A protein surface that mixes exposed hydrocarbon, backbone polar groups and charged side chains poses a problem of matching: a partner must cover the nonpolar parts without stranding the polar ones. The target here, a DUF5085 family protein from Lacticaseibacillus, presents such a surface to a helical minibinder of 70 residues. All structures and binding effects are computed, not measured, and may be mistaken.

Target: MIPIGKEQALHYRNVVSRYYQSDLAGLVDCFNEAMATVSAKYTPAGGFFYAIISDIRKTDHMLAQVFIPIVEDAAPDLPEEYRFQSYFQMLDLIAARALGKTKADFQAPLGALINYCADESLTPVTPPFFRTVVLDGKPYTDIYFGVVPDGYGKDMMVPLHSTDE

Starting binder: DDDDFLYVLKAFQLFYYLMRKGPKEMPDDETIEFIAEISGKTPEEIKELYEKGEFTKKMIFKIMRKFVNQ

Computed backbone of the complex, before any changes:
């Protein structure tokens, strides 16, 4: 059984981010391009993460956001598509860890998150956020959802927006 | 495998989408086909569930659990 992290956070200083419009097949190239661009001028600090923030209904024109924490306190020498934030924070997340890169390795944490939401009467209200973790040369992926109690048939709260649903 | 990763990324995103907006709006044909693939239903069956208002939260959990147990 995959353990669920409760009350988790994504919490970083000096984050460079950008949006990409891409189909699903192009996302890996977008992530690689972002890392190459940022690392050419700045020092990645680890904790690379990303989300698809658009509606899944537009699978050929998806909007993804990539976040790259850096060591430096500013990033003026990046293209105009890039944004620098001195601080990034998302709180009150549930999380699960994929222990490898196979489909089965990701199905396990997905199943755990689904079951947790069902058992605890929770609704995800953010897209999944994926964070790359390398420990002792071994790659892991942490997957995060912002959640609220089920308000099915009632106003639902999005953690970043209290009224947009 | 990059194909496996992208497939699973789509499944996580689908779970979020279905739980947030799913019963209320018919998704595009590509999304319908993906729901059909993971549920073992035909695209026509998925569209019918949407049209009849039978694509409920309980149905979403059932579909997603089936995917993770494959």
């Amino acid at each position: 059984m995959i353990p669920i992290g409760k009350e988790q956070a994504l919490h970083y200083r000096n984050v460079v981010s950008r949006y990409y419009q891409s189909d699903l097949a192009g996302l890996v190239d977008c992530f690689n391009e972002a890392m190459a661009t940022v690392s050419a001028k700045y020092t990645p600090a680890g904790g690379f993460f990303y989300a698809i923030i658009s509606d899944i209904r537009k699978t050929d024109h998806m909007l993804a956001q990539v976040f790259i924490p850096i060591v430096e306190d500013a990033a003026p020498d990046l293209p105009e598509e890039y944004r620098f934030q001195s601080y990034f924070q998302m709180l009150d997340l549930i999380a699960a860890r994929a222990l490898g890169k196979t489909k089965a390795d990701f199905q396990a944490p997905l199943g755990a998150l689904i079951n947790y939401c069902a058992d605890e009467s929770l609704t995800p209200v953010t897209p999944p956020f994926f964070r790359t973790v390398v420990l002792d040369g071994k790659p892991y992926t942490d997957i995060y959802f912002g959640v609220v109690p089920d308000g099915y048939g009632k106003d639902m709260m999005v953690p970043l927006h209290s009224t947009d649903e | 495998d990059d194909d496996d990763f992208l497939y699973v990324l789509k499944a996580f995103q689908l779970f979020y989408y279905l739980m947030r907006k799913g019963p209320k709006e018919m998704p595009d044909d590509e999304t319908i086909e993906f729901i059909a693939e993971i549920s073992g239903k035909t695209p026509e069956e998925i569209k019918e569930l949407y049209e009849k208002g039978e694509f409920t939260k309980k149905m979403i959990f059932k579909i997603m659990r089936k995917f993770v147990n494959q």

## Design 1: F61Q

Binder F61, in helix 4, rests against target I114, C117 and A118. Bearing F61Q, the binder is predicted to bind less strongly than the starting design, so F61 stays. Glutamine still reaches I114 and A118, but its amide probably suits this nonpolar patch poorly.

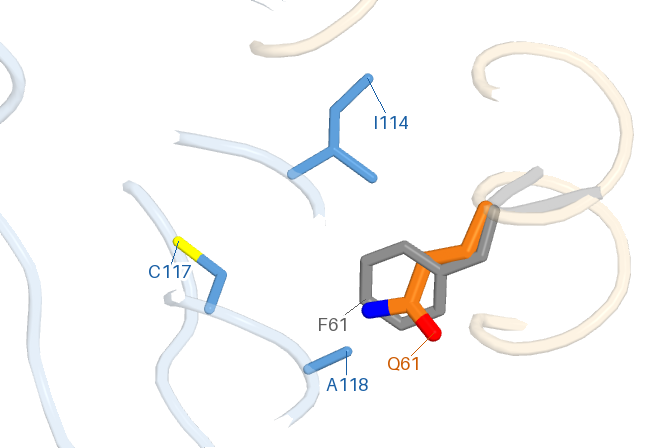
F61Q, with the old side chain gray, the new one orange and target I114, C117 and A118 blue. Here and below, any dashes link polar atoms that lie close in one sampled model; the text follows the consensus of the predictions, so the two can differ.

## Design 2: D4N/E25L

Binder D4, in helix 1, lies against target K103, while loop residue E25 has no steady partner. Introducing D4N/E25L leaves predicted affinity about the same, and neither replacement is kept. Asparagine preserves the K103 contact, and leucine finds no lasting one.

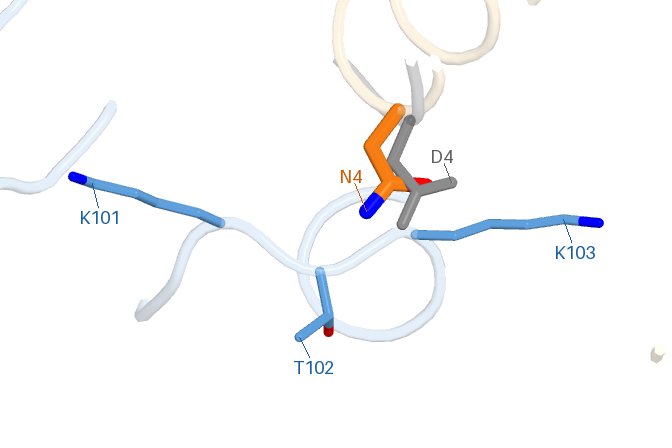
D4N beside target K101, T102 and K103.

## Design 3: E25I

The binder's unengaged E25 now changes alone. After E25I, affinity is expected to roughly match that of the starting design, which is retained. Isoleucine also stays free of the target, apparently having nothing to cover.

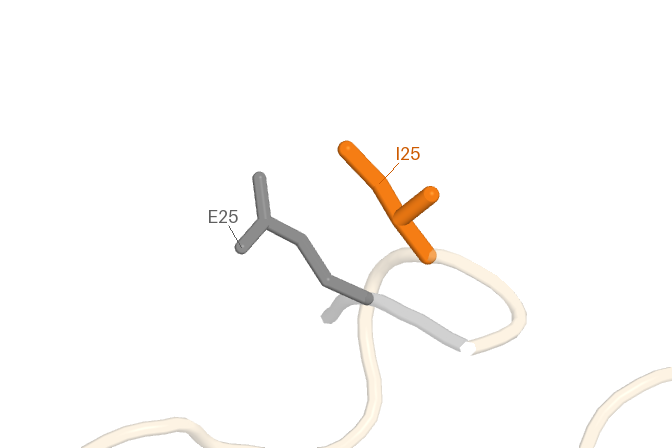
E25I, with the old binder laid onto the new pose and no target residue near enough to draw.

## Design 4: A11V

Binder A11, in helix 1, only grazes target L110. It becomes valine, and the computed outcome is an improvement, so A11V is carried forward. Valine also just brushes L110, so the local contact does not explain the gain. Among shifts elsewhere, binder Q13 gains a hydrogen bond to the backbone of target S54.

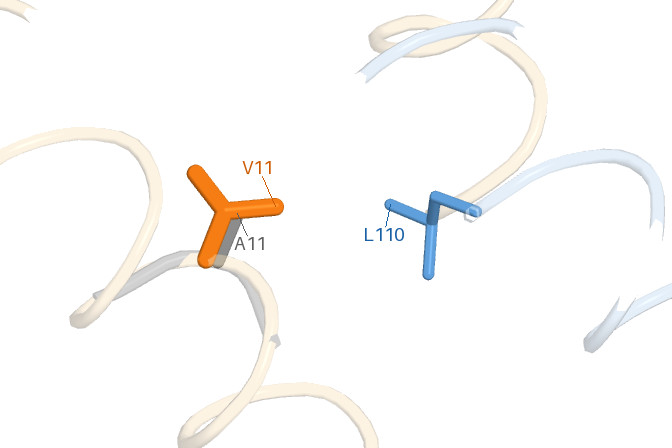
A11V beside target L110.

## Design 5: Q70R

The binder's terminal Q70 lightly touches target Q107. With Q70R, modelled binding drops below the best design so far, and Q70 stays. Arginine finds no steady partner, and the Q13 bond to target S54 is among several distant contacts lost, for no evident reason.

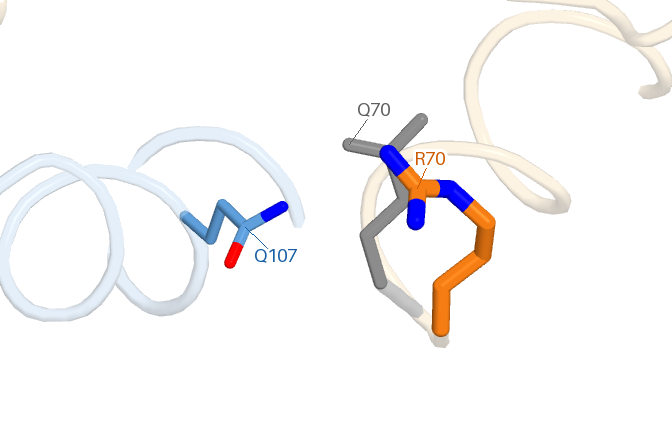
Q70R beside target Q107.

## Design 6: Y16W/K57E

Binder Y16, in helix 1, lies along target residues P124 to P128. Binder K57, in helix 4, bonds to the backbone of target L122 and forms a salt bridge with D150. Bearing Y16W/K57E, the binder is predicted to bind far less strongly, and both are discarded.

Tryptophan hydrogen-bonds to the backbone of target T126 but leaves P124 and V125, while glutamate brings a like charge close to D150. Repulsion and poorer fit may both contribute.

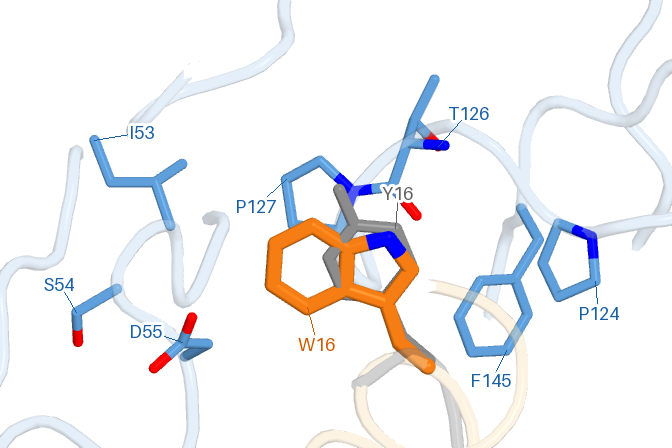
Y16W among target residues including P124, T126 and P127.

## Design 7: K24R

Binder K24, at the end of helix 1, contacts target V158. Introducing K24R roughly preserves predicted affinity, and lysine stays. Arginine loses the contact, which suggests that it contributes little.

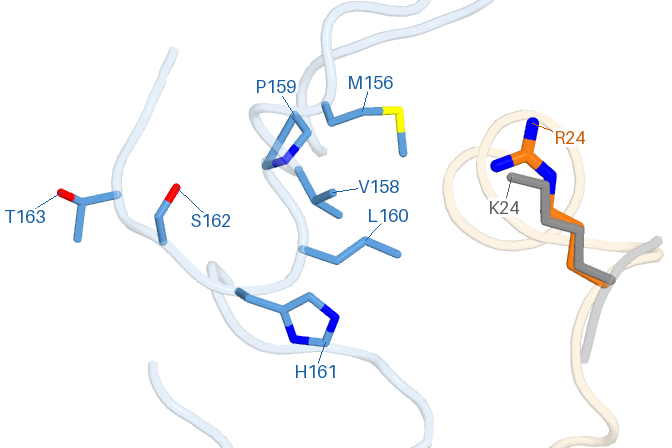
K24R near target V158 and its neighbors.

## Design 8: D4E/F12I

Binder D4 touches target T102 and K103, bonding to the latter's backbone. Binder F12, also in helix 1, occupies a pocket of target F106, L110, P128, F130, I143 and F145. After D4E/F12I, the binder is expected to gain affinity over the best design so far, and both are adopted.

Glutamate keeps the backbone bond, and isoleucine touches the same pocket residues. The smaller, branched side chain may seat the helix better, but neither replacement can be credited alone.

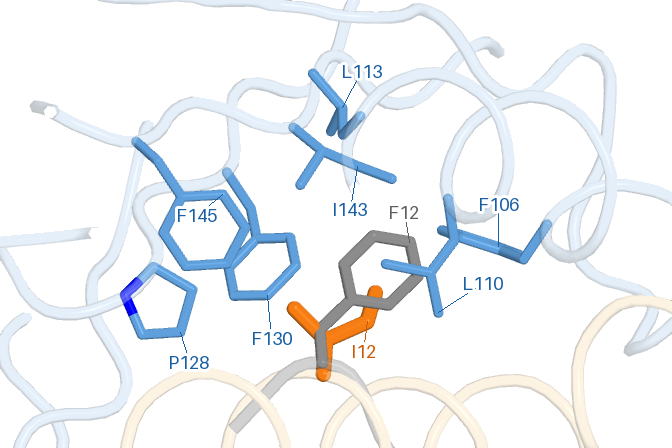
F12I among target F106, L110, L113, P128, F130, I143 and F145.

## Design 9: D1S/K10R/V68A

Binder D1 skims target K101, K10 in helix 1 meets target L24 and T59, and V68 in helix 4 covers target Q107, L110 and G111. The three change together, and the computed outcome is a decline, so none is kept. Serine remains peripheral, arginine trades L24 for target I56, and alanine scarcely reaches the surface. Lost valine packing is a plausible cause.

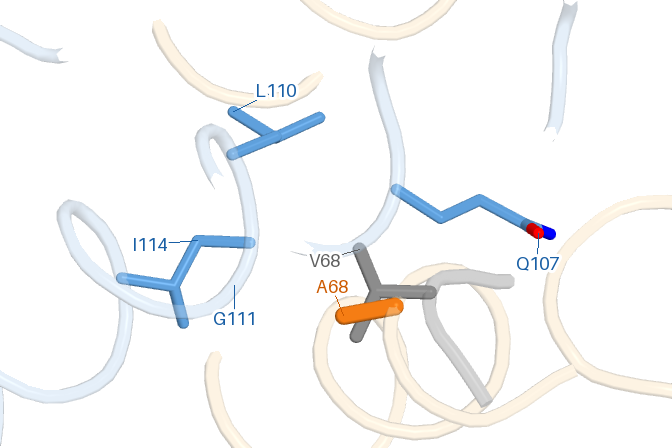
V68A beside target Q107, L110, G111 and I114.

## Design 10: V68A

Binder V68, over target Q107, L110 and G111, is now shortened alone. Modelled binding drops steeply, and valine stays. Alanine retains only G111, suggesting that valine's methyl groups are needed to span this stretch of target helix.

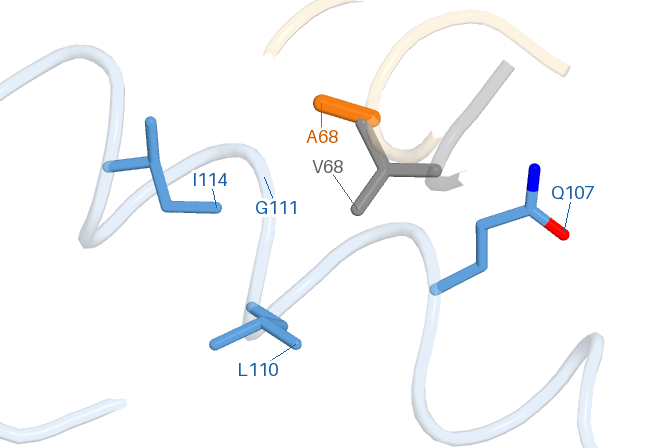
V68A alone, with target Q107, L110, G111 and I114.

## Design 11: F61I

Binder F61 covers target I114, C117 and A118. Bearing F61I, the binder is predicted to bind about as strongly, and F61 is retained. Isoleucine loses C117 just as glutamine does, so nonpolar character seems to matter more than that contact or the ring.

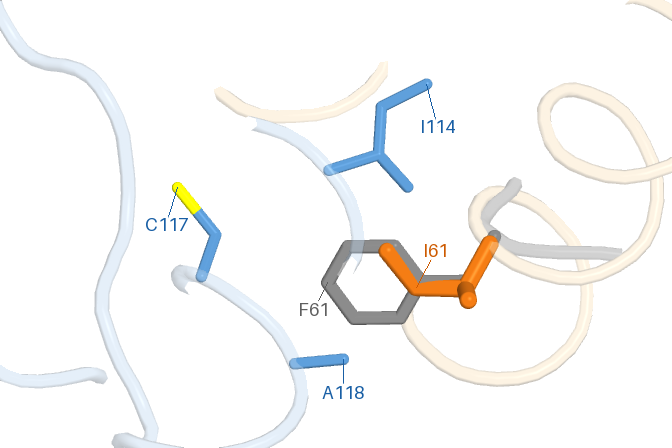
F61I beside target I114, C117 and A118.

## Design 12: E4D/E25R

Binder E4 contacts target T102 and the K103 backbone, and binder E25 now forms a salt bridge with target R57. Introducing E4D/E25R greatly lowers predicted affinity, and both are dropped. Aspartate loses the backbone hydrogen bond, and arginine sets a positive charge beside R57. Repulsion would fit the earlier tolerance of neutral residues at position 25, though E4D may share responsibility.

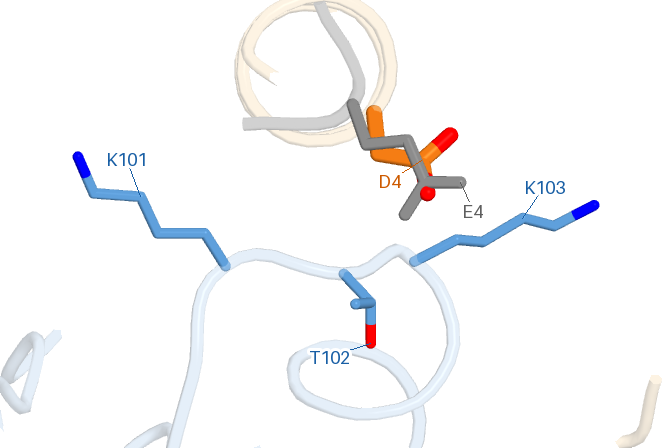
E4D beside target K101, T102 and K103.

## Design 13: I12W

Binder I12 sits in the target pocket that includes F106 and F130. After I12W, a large loss of affinity is expected, so isoleucine stays. Tryptophan leaves those two rings for target P109 and L113, and binder E4 loses its bond to the target backbone. The indole is probably too bulky to sit in the same place.

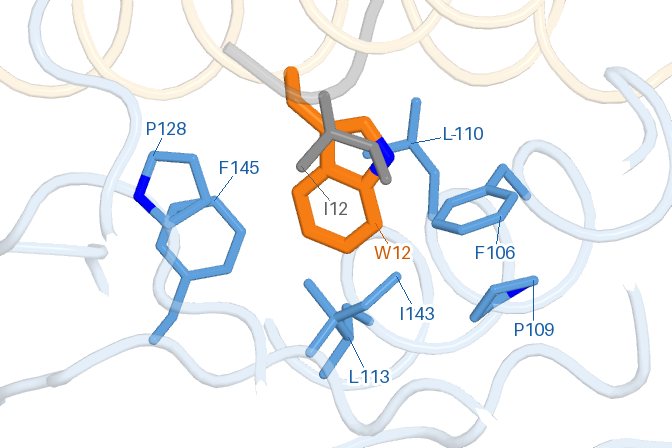
I12W among target residues including F106, P109, L110 and L113.

## Design 14: K10R

Binder K10, against target L24 and T59, becomes arginine. The computed outcome is essentially no change, and the replacement is not kept. Arginine holds only L24, while binder Q13 moves its hydrogen bond from the backbone of target S54 to that of I52, perhaps an even exchange overall.

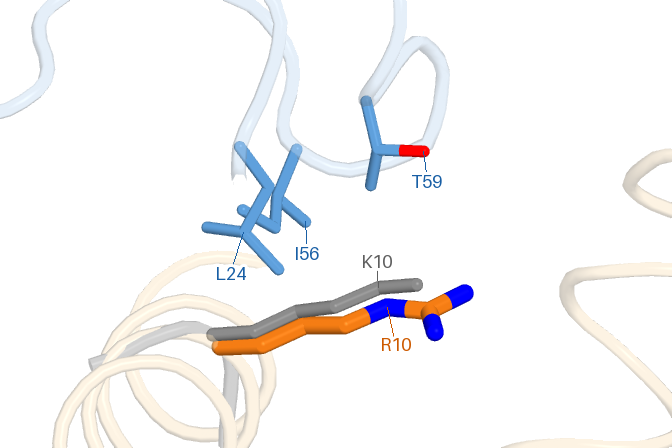
K10R beside target L24, I56 and T59.

## Design 15: K10R/D28N/K66A

Binder K10 again starts against target L24 and T59. Binder loop residue D28 grazes target R57 and K58, and K66 in helix 4 has no steady partner. With K10R/D28N/K66A, modelled binding rises, and all three are carried forward.

Arginine adds target I56, and asparagine hydrogen-bonds to the R57 backbone. Since K10R alone is neutral, the gain probably requires at least one of its companions.

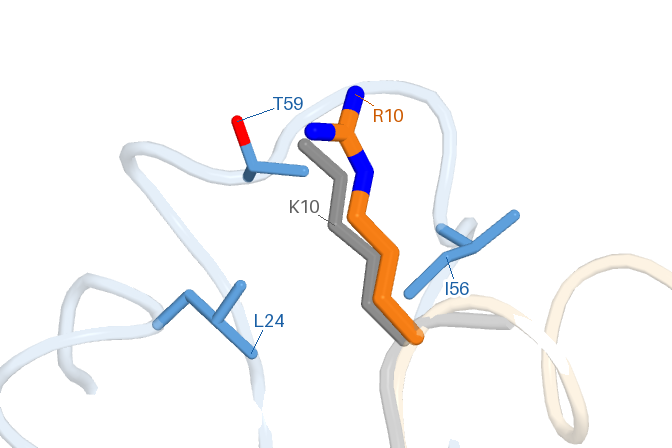
K10R in the combined design, with target L24, I56 and T59.

## Design 16: D2K/R10L/F15D

In helix 1, binder D2 touches target V28 and pairs with K101, R10 meets target L24, I56 and T59, and F15 covers target I114, P124 and F145. Bearing D2K/R10L/F15D, the binder is predicted to bind far less strongly, and none is kept. The complex cannot be modelled reliably, so new contacts are unknown. A carboxylate on a nonpolar patch and a charge reversal beside K101 are plausible causes.

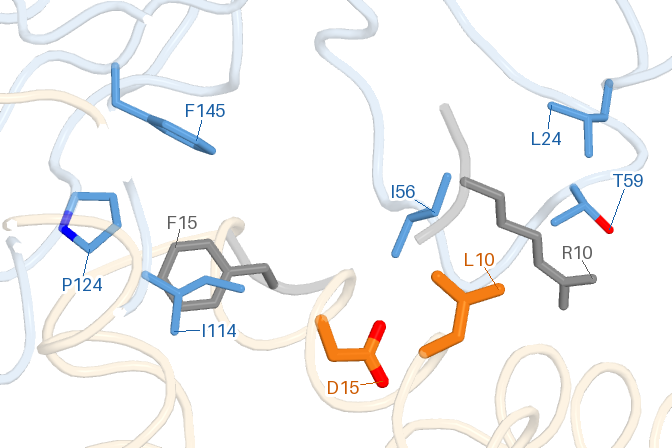
R10L and F15D laid onto the earlier design's pose, with target L24, I56, T59, I114, P124 and F145.

## The resulting binder

The best overall is design 15, which carries D4E/K10R/A11V/F12I/D28N/K66A. It has a confidently modelled interface and is predicted to bind far better than the start.

Final binder: DDDEFLYVLRVIQLFYYLMRKGPKEMPNDETIEFIAEISGKTPEEIKELYEKGEFTKKMIFKIMRAFVNQ

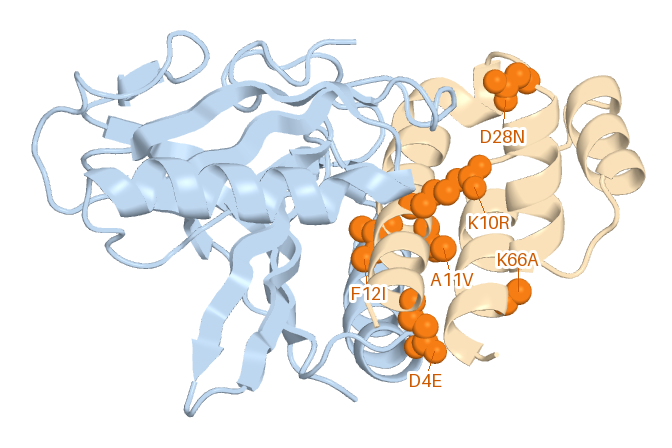
The final complex, with the target pale blue, the binder pale orange and side chains that differ from the start as orange spheres.

The predictions favor a nonpolar core of well-matched size, carried by binder helices 1 and 4. Position 12 accommodates isoleucine or phenylalanine but not tryptophan, position 61 prefers phenylalanine or isoleucine to glutamine, and position 68 needs more bulk than alanine. The aromatic F15 and Y16 cover neighboring surface, although neither is varied alone. Valine is preferred to alanine at position 11.

Around this core, the predictions favor hydrogen bonds to the target backbone, as from binder E4, Q13 and N28, and glutamine over arginine at position 70. They also favor complementary charges: binder D2 with target K101, binder E25 with target R57, and binder K57 with target D150. Every design that reverses one of these charges is predicted to fare far worse, albeit alongside other replacements, so such reversals are best avoided.